Design review of a minibinder against a Bacteroidota nucleotidyl transferase domain

The starting design is a 67-residue helical minibinder that lays its first two helices against a polymerase nucleotidyl transferase domain-containing protein from Bacteroidota.

Target: MKTISKNITGNKLLMKIKSLVKTLTPDATLILYGSYARGDNRPDSDIDLLILLNKQKITMNEEHIIKYPLYDLAIETGQIISALVLPKDKWEQKHSITPFYENIQNEGIIL

Starting design: MKEKLRRFFKMLIRYLYKKSGLSEDKAYEKAYEFLIRYMRIRKKAGLSEDEAVEIVMEEIEEFIKKQ

This is the structural model for those sequences.
């Protein structure tokens, strides 16, 4: 995992996303990945989020309580926000052998 | 810009819910996927709103046929 940088803490939308997710689910781990985490984002780049919930499984309603406010923010700002919501236990147990898990470990930033 | 995008999103939700057999929650999720597709088409090729809507609606019809 990469250390959070000034470019990220100075980004008003990323800090708004951090604040929103912390309000919606205080226990979650919010991980920024993709071009915004690498620092090679363009103005039209997606904001890619991985949200790990501290539970073994989640219902569709629990997932939507987090995703729907993020969708509203994306519409309001015109910024594409892609959010993947997973149980933390499944992420660490089932996803750990995937290239995606490796990419998150290498470039991901906890917000 | 956000008002037009909201109206389009609401239309997509309603259209998918009515036409695809998806539950309300799944129609909402799918509508967001198509909204993202619309936003990318508008940005990538510089297509007009009408052109981007046409492309997205064609893709929606293909999705519906496979349900």
């Amino acid at each position: 995992m990469k250390t959070i940088s000034k470019n990220i803490t100075g980004n008003k939308l990323l800090m708004k996303i951090k604040s929103l997710v912390k309000t919606l689910t205080p226990d979650a781990t919010l991980i920024l990945y993709g071009s915004y985490a690498r620092g090679d984002n363009r103005p039209d780049s997606d904001i890619d989020l991985l949200i790990l919930l501290n539970k073994q499984k989640i219902t569709m309603n629990e997932e939507h309580i987090i995703k729907y406010p993020l969708y509203d923010l994306a519409i309001e700002t015109g910024q594409i926000i892609s959010a993947l919501v997973l149980p933390k236990d499944k992420w660490e147990q089932k996803h750990s052998i995937t290239p995606f898990y490796e990419n998150i470990q290498n470039e991901g930033i906890i917000l | 810009m956000k008002e037009k995008l909201r109206r389009f999103f609401k239309m997509l939700i309603r259209y998918l819910y009515k036409k695809s057999g998806l539950s309300e929650d799944k129609a909402y999720e799918k509508a967001y996927e198509f909204l993202i597709r619309y936003m990318r088409i508008r940005k990538k090729a510089g297509l007009s709103e009408d052109e981007a809507v046409e492309i997205v609606m064609e893709e929606i019809e293909e999705f519906i046929k496979k349900q």

Binder helix 1 sits over target Asp72, Ile75 and Glu76. Helix 2 runs from target Met60, past Tyr71, to the loops carrying Ile80 and Asp46. All structures and binding outcomes here are predictions, with no affinity measurements behind them. Each step edits the binder and is compared with the incumbent, the best design so far.

The first step is p.Asp25Leu, in helix 2, where the aspartate rests against target Met60 and His64. Were the binder to take on this edit, the predicted result would be little change in binding, so the incumbent stays. The leucine has no reliable modelled placement, leaving its contacts uncertain.

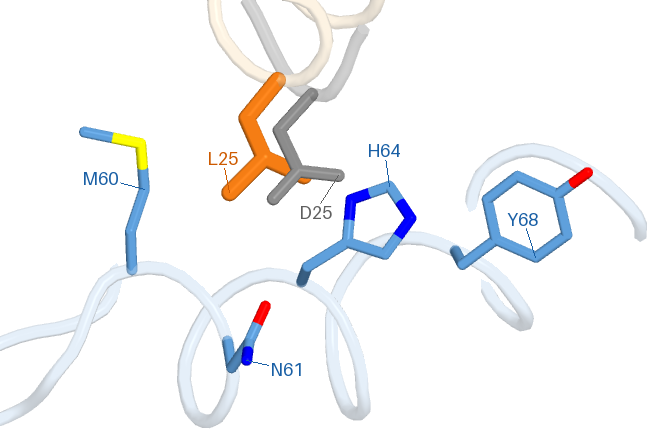
The p.Asp25Leu edit near target Met60 and His64, with the old side chain gray, the new one orange and target residues blue. These views use one predicted model apiece and draw its polar contacts as dashes; the description keeps to bonds found in a majority of the models.

Next, p.Leu5Glu replaces a helix 1 leucine that lies against target Ile75. The mutant's predicted binding is diminished, and it is dropped. The glutamate cannot be placed with confidence, but a charged group is probably a poor partner for isoleucine.

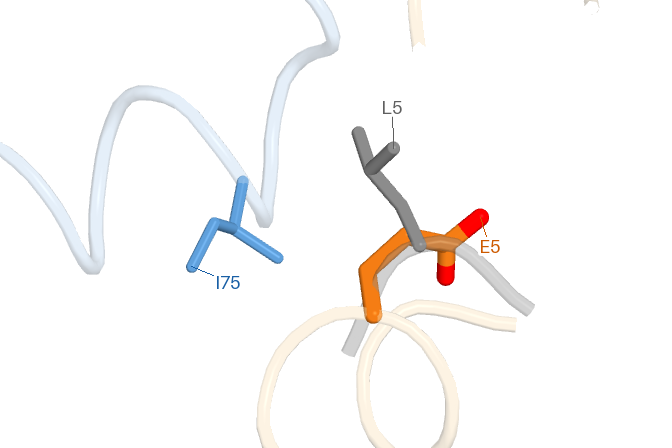
The p.Leu5Glu edit beside target Ile75.

In helix 2, p.Lys43Asn removes a lysine that hydrogen-bonds to the backbone of target Gly78. Predicted binding holds, and the incumbent stands. The asparagine only grazes target Asp44, which suggests that the lysine's hydrogen bond contributes little here.

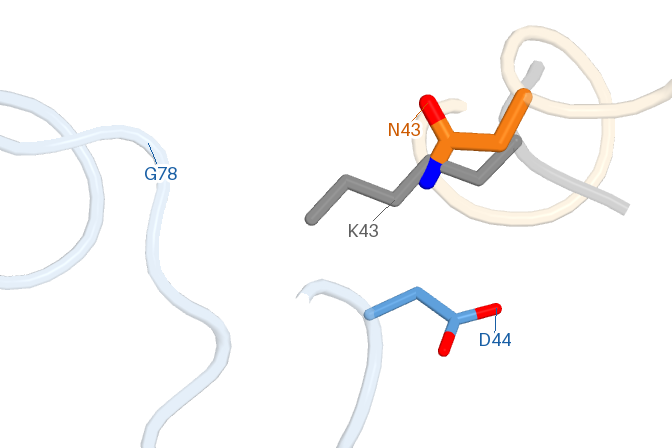
The p.Lys43Asn edit with target Asp44 and Gly78.

The edit p.Glu29Asp shortens a helix 2 acid that packs against and hydrogen-bonds to target Tyr71, close to the like charge of target Glu63. With it, the modelled complex seems more tightly bound, and this design becomes the incumbent. The aspartate keeps the Tyr71 hydrogen bond, adds one to target His64 and packs there instead. Glu63 remains close, so the gain probably comes from better polar pairing.

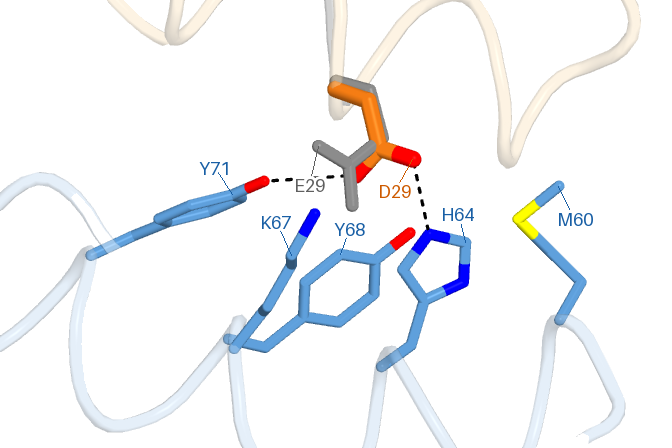
The p.Glu29Asp edit with target His64 and Tyr71.

Now p.Ile55Val trims a helix 3 residue with no lasting target contact. Predicted binding stays about where it was, and the edit is left behind. Valine makes no steady contact either, so this conservative change probably matters little to the interface.

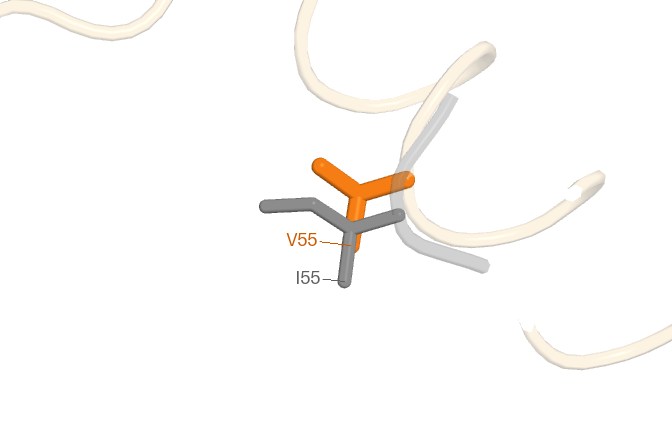
The p.Ile55Val edit, with no target residue near enough to draw.

The following step, p.Lys44Arg, changes a helix 2 lysine that also lacks a steady partner on the target. Taking it on would bring a predicted improvement in binding, and it is carried forward. The arginine has no persistent contact at this stage, so the contacts do not explain the gain.

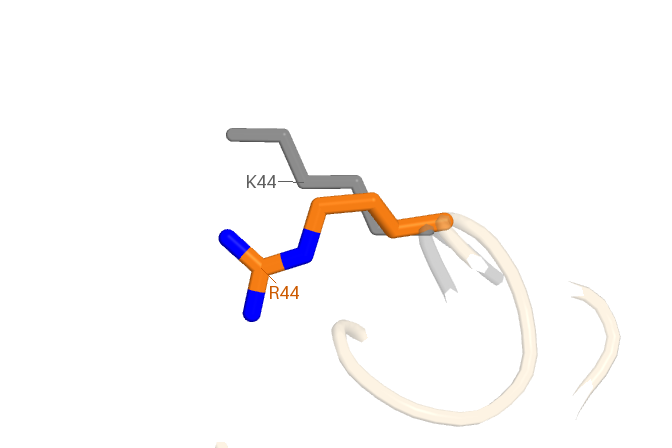
The p.Lys44Arg edit, with no target residue close enough to show.

In the same helix, p.Arg40Phe replaces an arginine that forms a salt bridge with target Asp46 and leans on target Ile80. The mutant's computed binding is greatly diminished, and the arginine stays. No dependable pose emerges for the phenylalanine, whose ring could offer packing but cannot pair with an acid, a likely source of the loss.

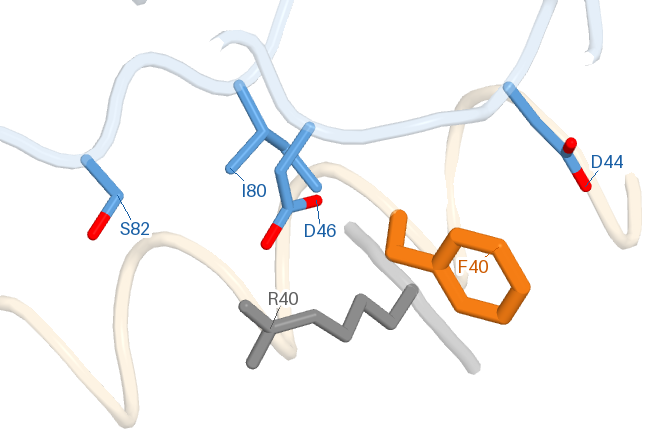
The p.Arg40Phe edit with target Asp46 and Ile80.

Back in helix 1, p.Phe9Leu alters another residue that touches target Ile75. Predicted binding worsens sharply, and the edit is discarded. The leucine's position is uncertain, but the result suggests that hydrophobicity alone is insufficient and the ring's size or shape matters.

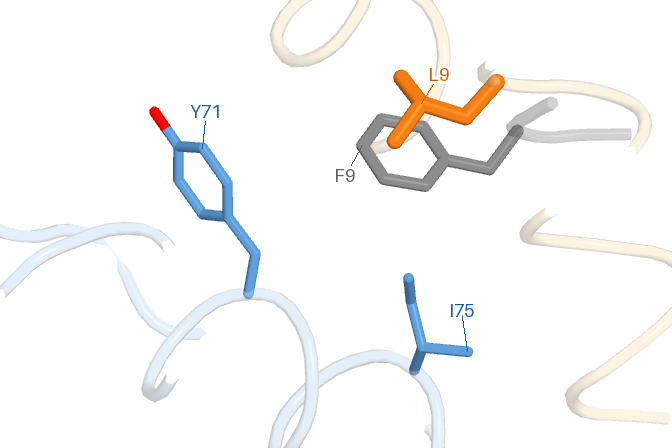
The p.Phe9Leu edit near target Tyr71 and Ile75.

Near the start of helix 1, p.Lys2Ala removes a lysine that packs against target Glu76 and forms a salt bridge with it. The complex seems more tightly bound in the prediction, making this the incumbent. Alanine still touches Glu76, without the charge pair. An exposed salt bridge may be worth less than a small, helix-favoring residue here.

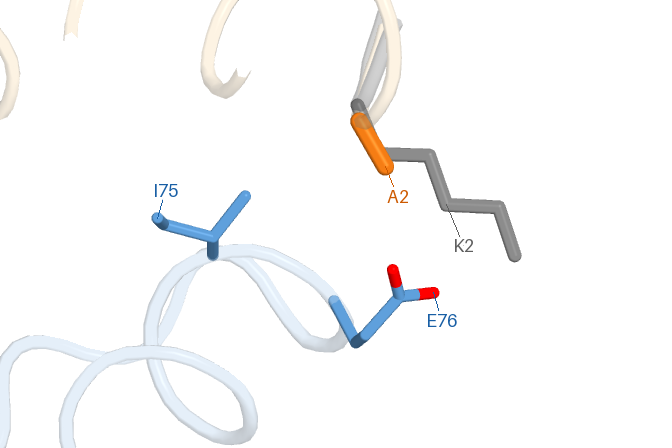
The p.Lys2Ala edit with target Ile75 and Glu76.

At the same position, p.Ala2Tyr puts a ring in place of the methyl group touching target Glu76. Computed binding gets worse, so alanine remains. The tyrosine reaches target Glu76, Thr77 and Gly78, while binder Arg44 gains contact with target Asp44. The extra contact brings no net benefit, consistent with a preference for a small side chain.

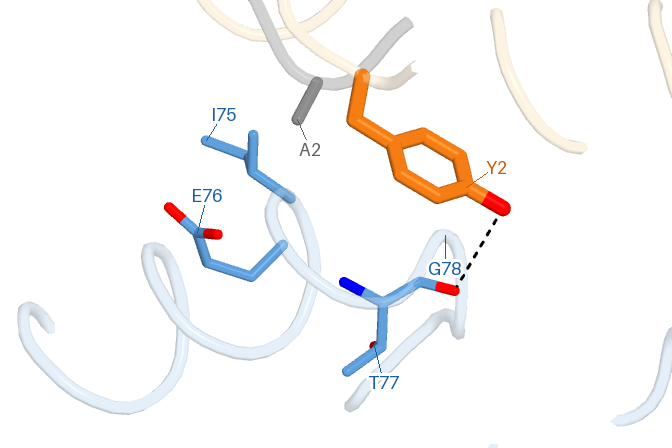
The p.Ala2Tyr edit with target Glu76, Thr77 and Gly78.

The next step combines p.Asp29Glu and p.Leu35Ala in helix 2. The aspartate hydrogen-bonds to target His64 and Tyr71, and the leucine lies on target Ile75. Were the binder to take on both, a large loss of binding would be expected, and neither is kept.

The glutamate only brushes target His64, Lys67, Tyr68 and Tyr71, and the alanine scarcely reaches Ile75. Binder Tyr28 gains a hydrogen bond to target Asp72 and binder Tyr32 meets Ile75, but binder Ala2 and Arg6 lose their respective contacts with target Glu76 and Asp72. The interface seems to shift, and the blame cannot be divided between the edits.

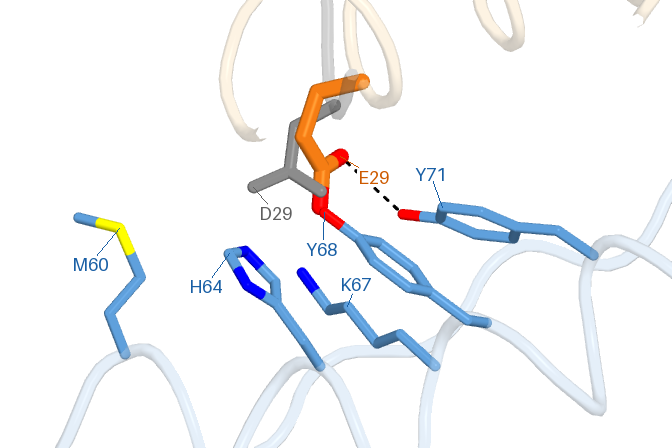
The p.Asp29Glu edit with target His64, Lys67, Tyr68 and Tyr71.

Another pair joins p.Ile36Leu, at a helix 2 residue resting on target Ile80, with p.Glu58Arg, at a helix 3 residue without steady target contact. The double mutant's predicted binding is enhanced, and it becomes the incumbent. Leucine keeps the Ile80 contact, and Arg58 finds no lasting partner. Binder Arg44 now packs against target Asp44, hydrogen-bonds to its backbone and forms a salt bridge with target Asp46. This may explain the gain, though neither edit can be credited alone.

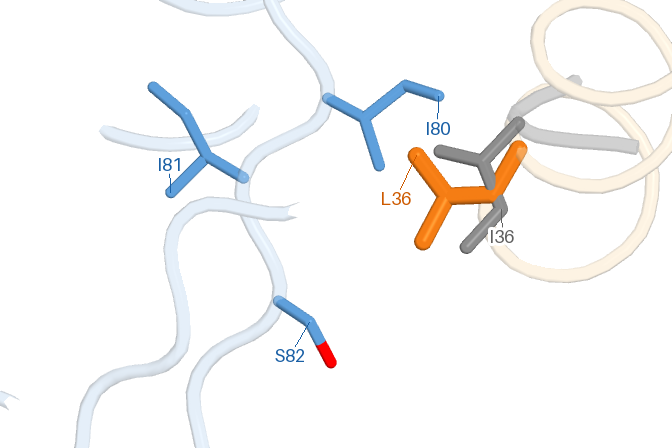
The p.Ile36Leu edit with target Ile80, Ile81 and Ser82.

Then p.Arg44Asp reverses the charge of the binder arginine engaging target Asp44 and Asp46. Modelled binding worsens greatly, and arginine is retained. The new aspartate just skims target Arg42. Binder Lys43 leaves target Gly78 for the Asp44 backbone and Asp46, while binder Asp29 is no longer close to target Glu63. These shifts evidently cannot offset placing an acid beside an acidic loop.

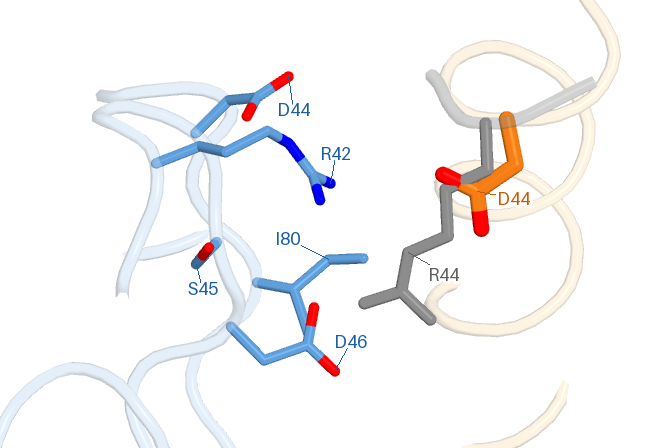
The p.Arg44Asp edit with target Arg42, Asp44 and Asp46.

The edit p.Arg40Gly removes the side chain that pairs with target Asp46 and covers target Ile80. The predicted complex seems far more loosely bound, and the incumbent stands. The glycine's placement is unreliable. As with phenylalanine, the missing salt bridge is a plausible cause, and glycine may also weaken the helix.

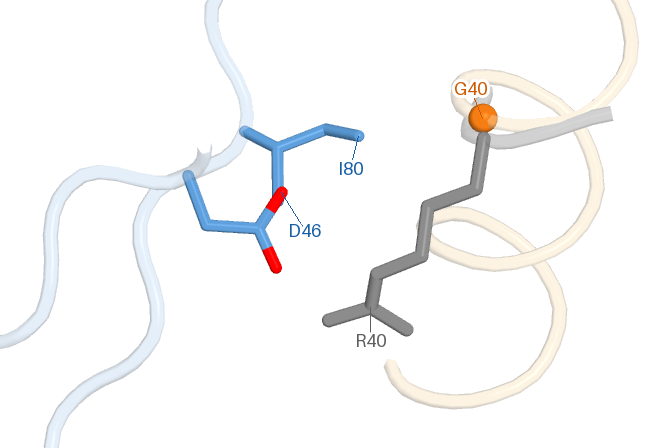
The p.Arg40Gly edit with target Asp46 and Ile80.

Midway along helix 2, p.Tyr32Asn replaces a tyrosine that packs against target Tyr71 and Ala74 and hydrogen-bonds to the backbone of target Ile81. Predicted binding gets much worse, so tyrosine stays. The asparagine has no trustworthy pose, but is probably too short to supply both the packing and the hydrogen bond.

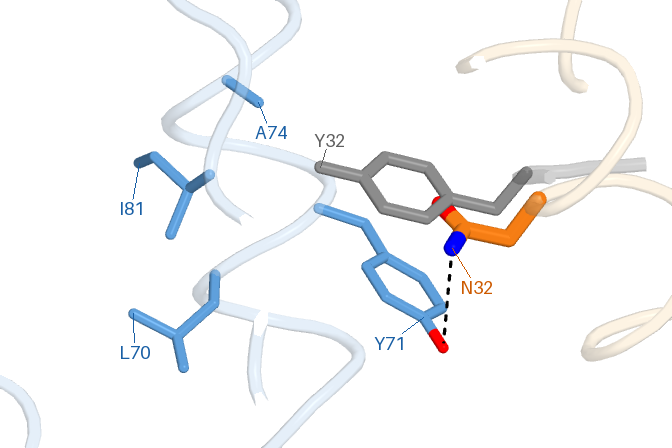
The p.Tyr32Asn edit with target Tyr71, Ala74 and Ile81.

With p.Asp25Trp, a large ring replaces the aspartate on target Met60 and His64. The expected result is a loss of binding, and the edit is set aside. Tryptophan keeps those contacts and adds target Asn61 and Tyr68, but binder Lys26 loses Met60. Since leucine was roughly neutral, excess bulk is a likelier cause than the lost charge.

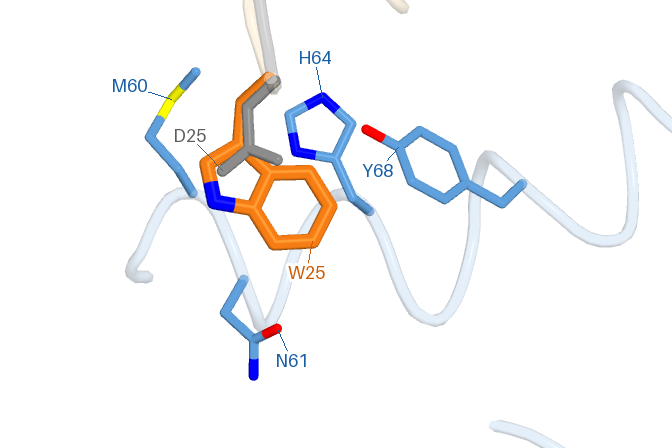
The p.Asp25Trp edit with target Met60, Asn61, His64 and Tyr68.

Nearby, p.Tyr28Ile changes the helix 2 residue lying against target Tyr68 and Tyr71. The mutant's computed binding is enhanced, and it takes over as incumbent. Isoleucine touches the same rings. A compact aliphatic group may fit them better, though the unchanged partners leave the reason open.

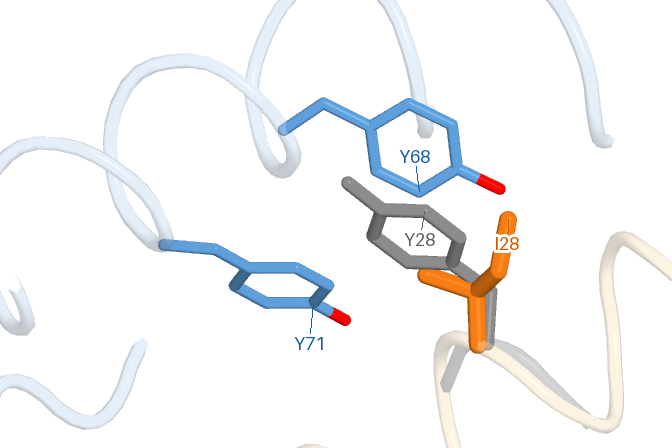
The p.Tyr28Ile edit with target Tyr68 and Tyr71.

In helix 1, p.Leu5Val shortens the leucine on target Ile75. Predicted binding worsens, and leucine is kept. Valine still touches Ile75, but probably covers it less well and is less suited to a helix. Together with the glutamate result, this points to a need for both reach and nonpolar character.

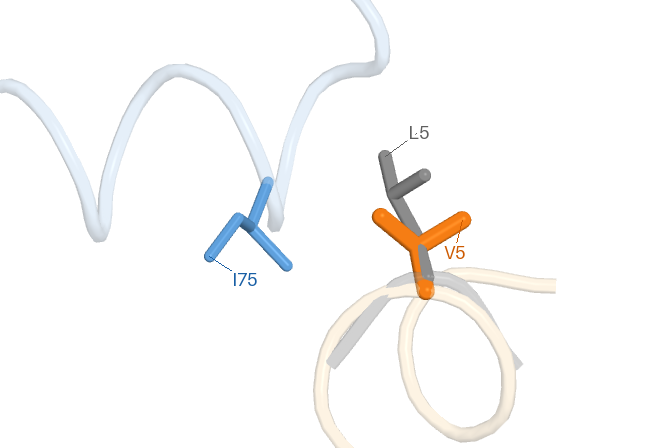
The p.Leu5Val edit beside target Ile75.

The best design overall carries p.Lys2Ala, p.Tyr28Ile, p.Glu29Asp, p.Ile36Leu, p.Lys44Arg and p.Glu58Arg. It is predicted to bind far better than the starting design, with a confidently modelled interface.

Final design: MAEKLRRFFKMLIRYLYKKSGLSEDKAIDKAYEFLLRYMRIRKRAGLSEDEAVEIVMREIEEFIKKQ

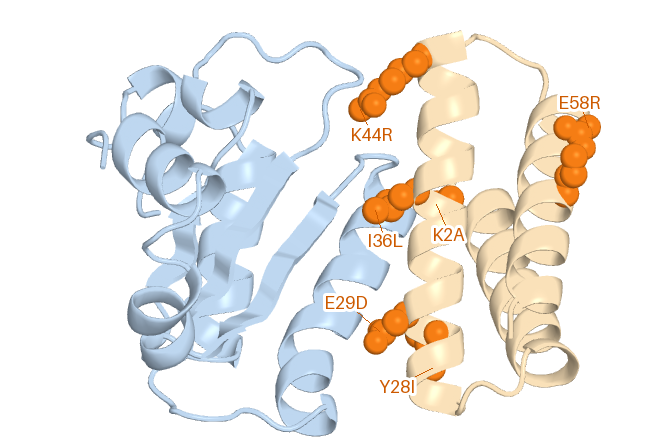
The whole final complex, with the target pale blue, the binder pale orange and side chains that differ from the start as orange spheres.

The predictions favor a nonpolar center with well-placed polar groups around it. Target Ile75 is covered by binder Leu5, Phe9 and Leu35, where shrinking fares badly, although Leu35 is changed only in a pair. Binder Tyr32 supplies an aromatic ring for target Tyr71 and Ala74 and a hydrogen bond to the Ile81 backbone. Aliphatic Ile28 suits target Tyr68 and Tyr71, while binder Leu36 and Met39 cover target Ile80.

Around that center, the models favor a short acid at binder position 29 for target His64 and Tyr71, arginines at 40 and 44 for the loop bearing target Asp44 and Asp46, and alanine at 2. Binder positions 43 and 55 tolerate the substitutions tried. The predictions argue against charge at binder position 5, an acid at 44, loss of Arg40 or Tyr32, and bulky rings at 2 or 25, even when those rings touch more of the target.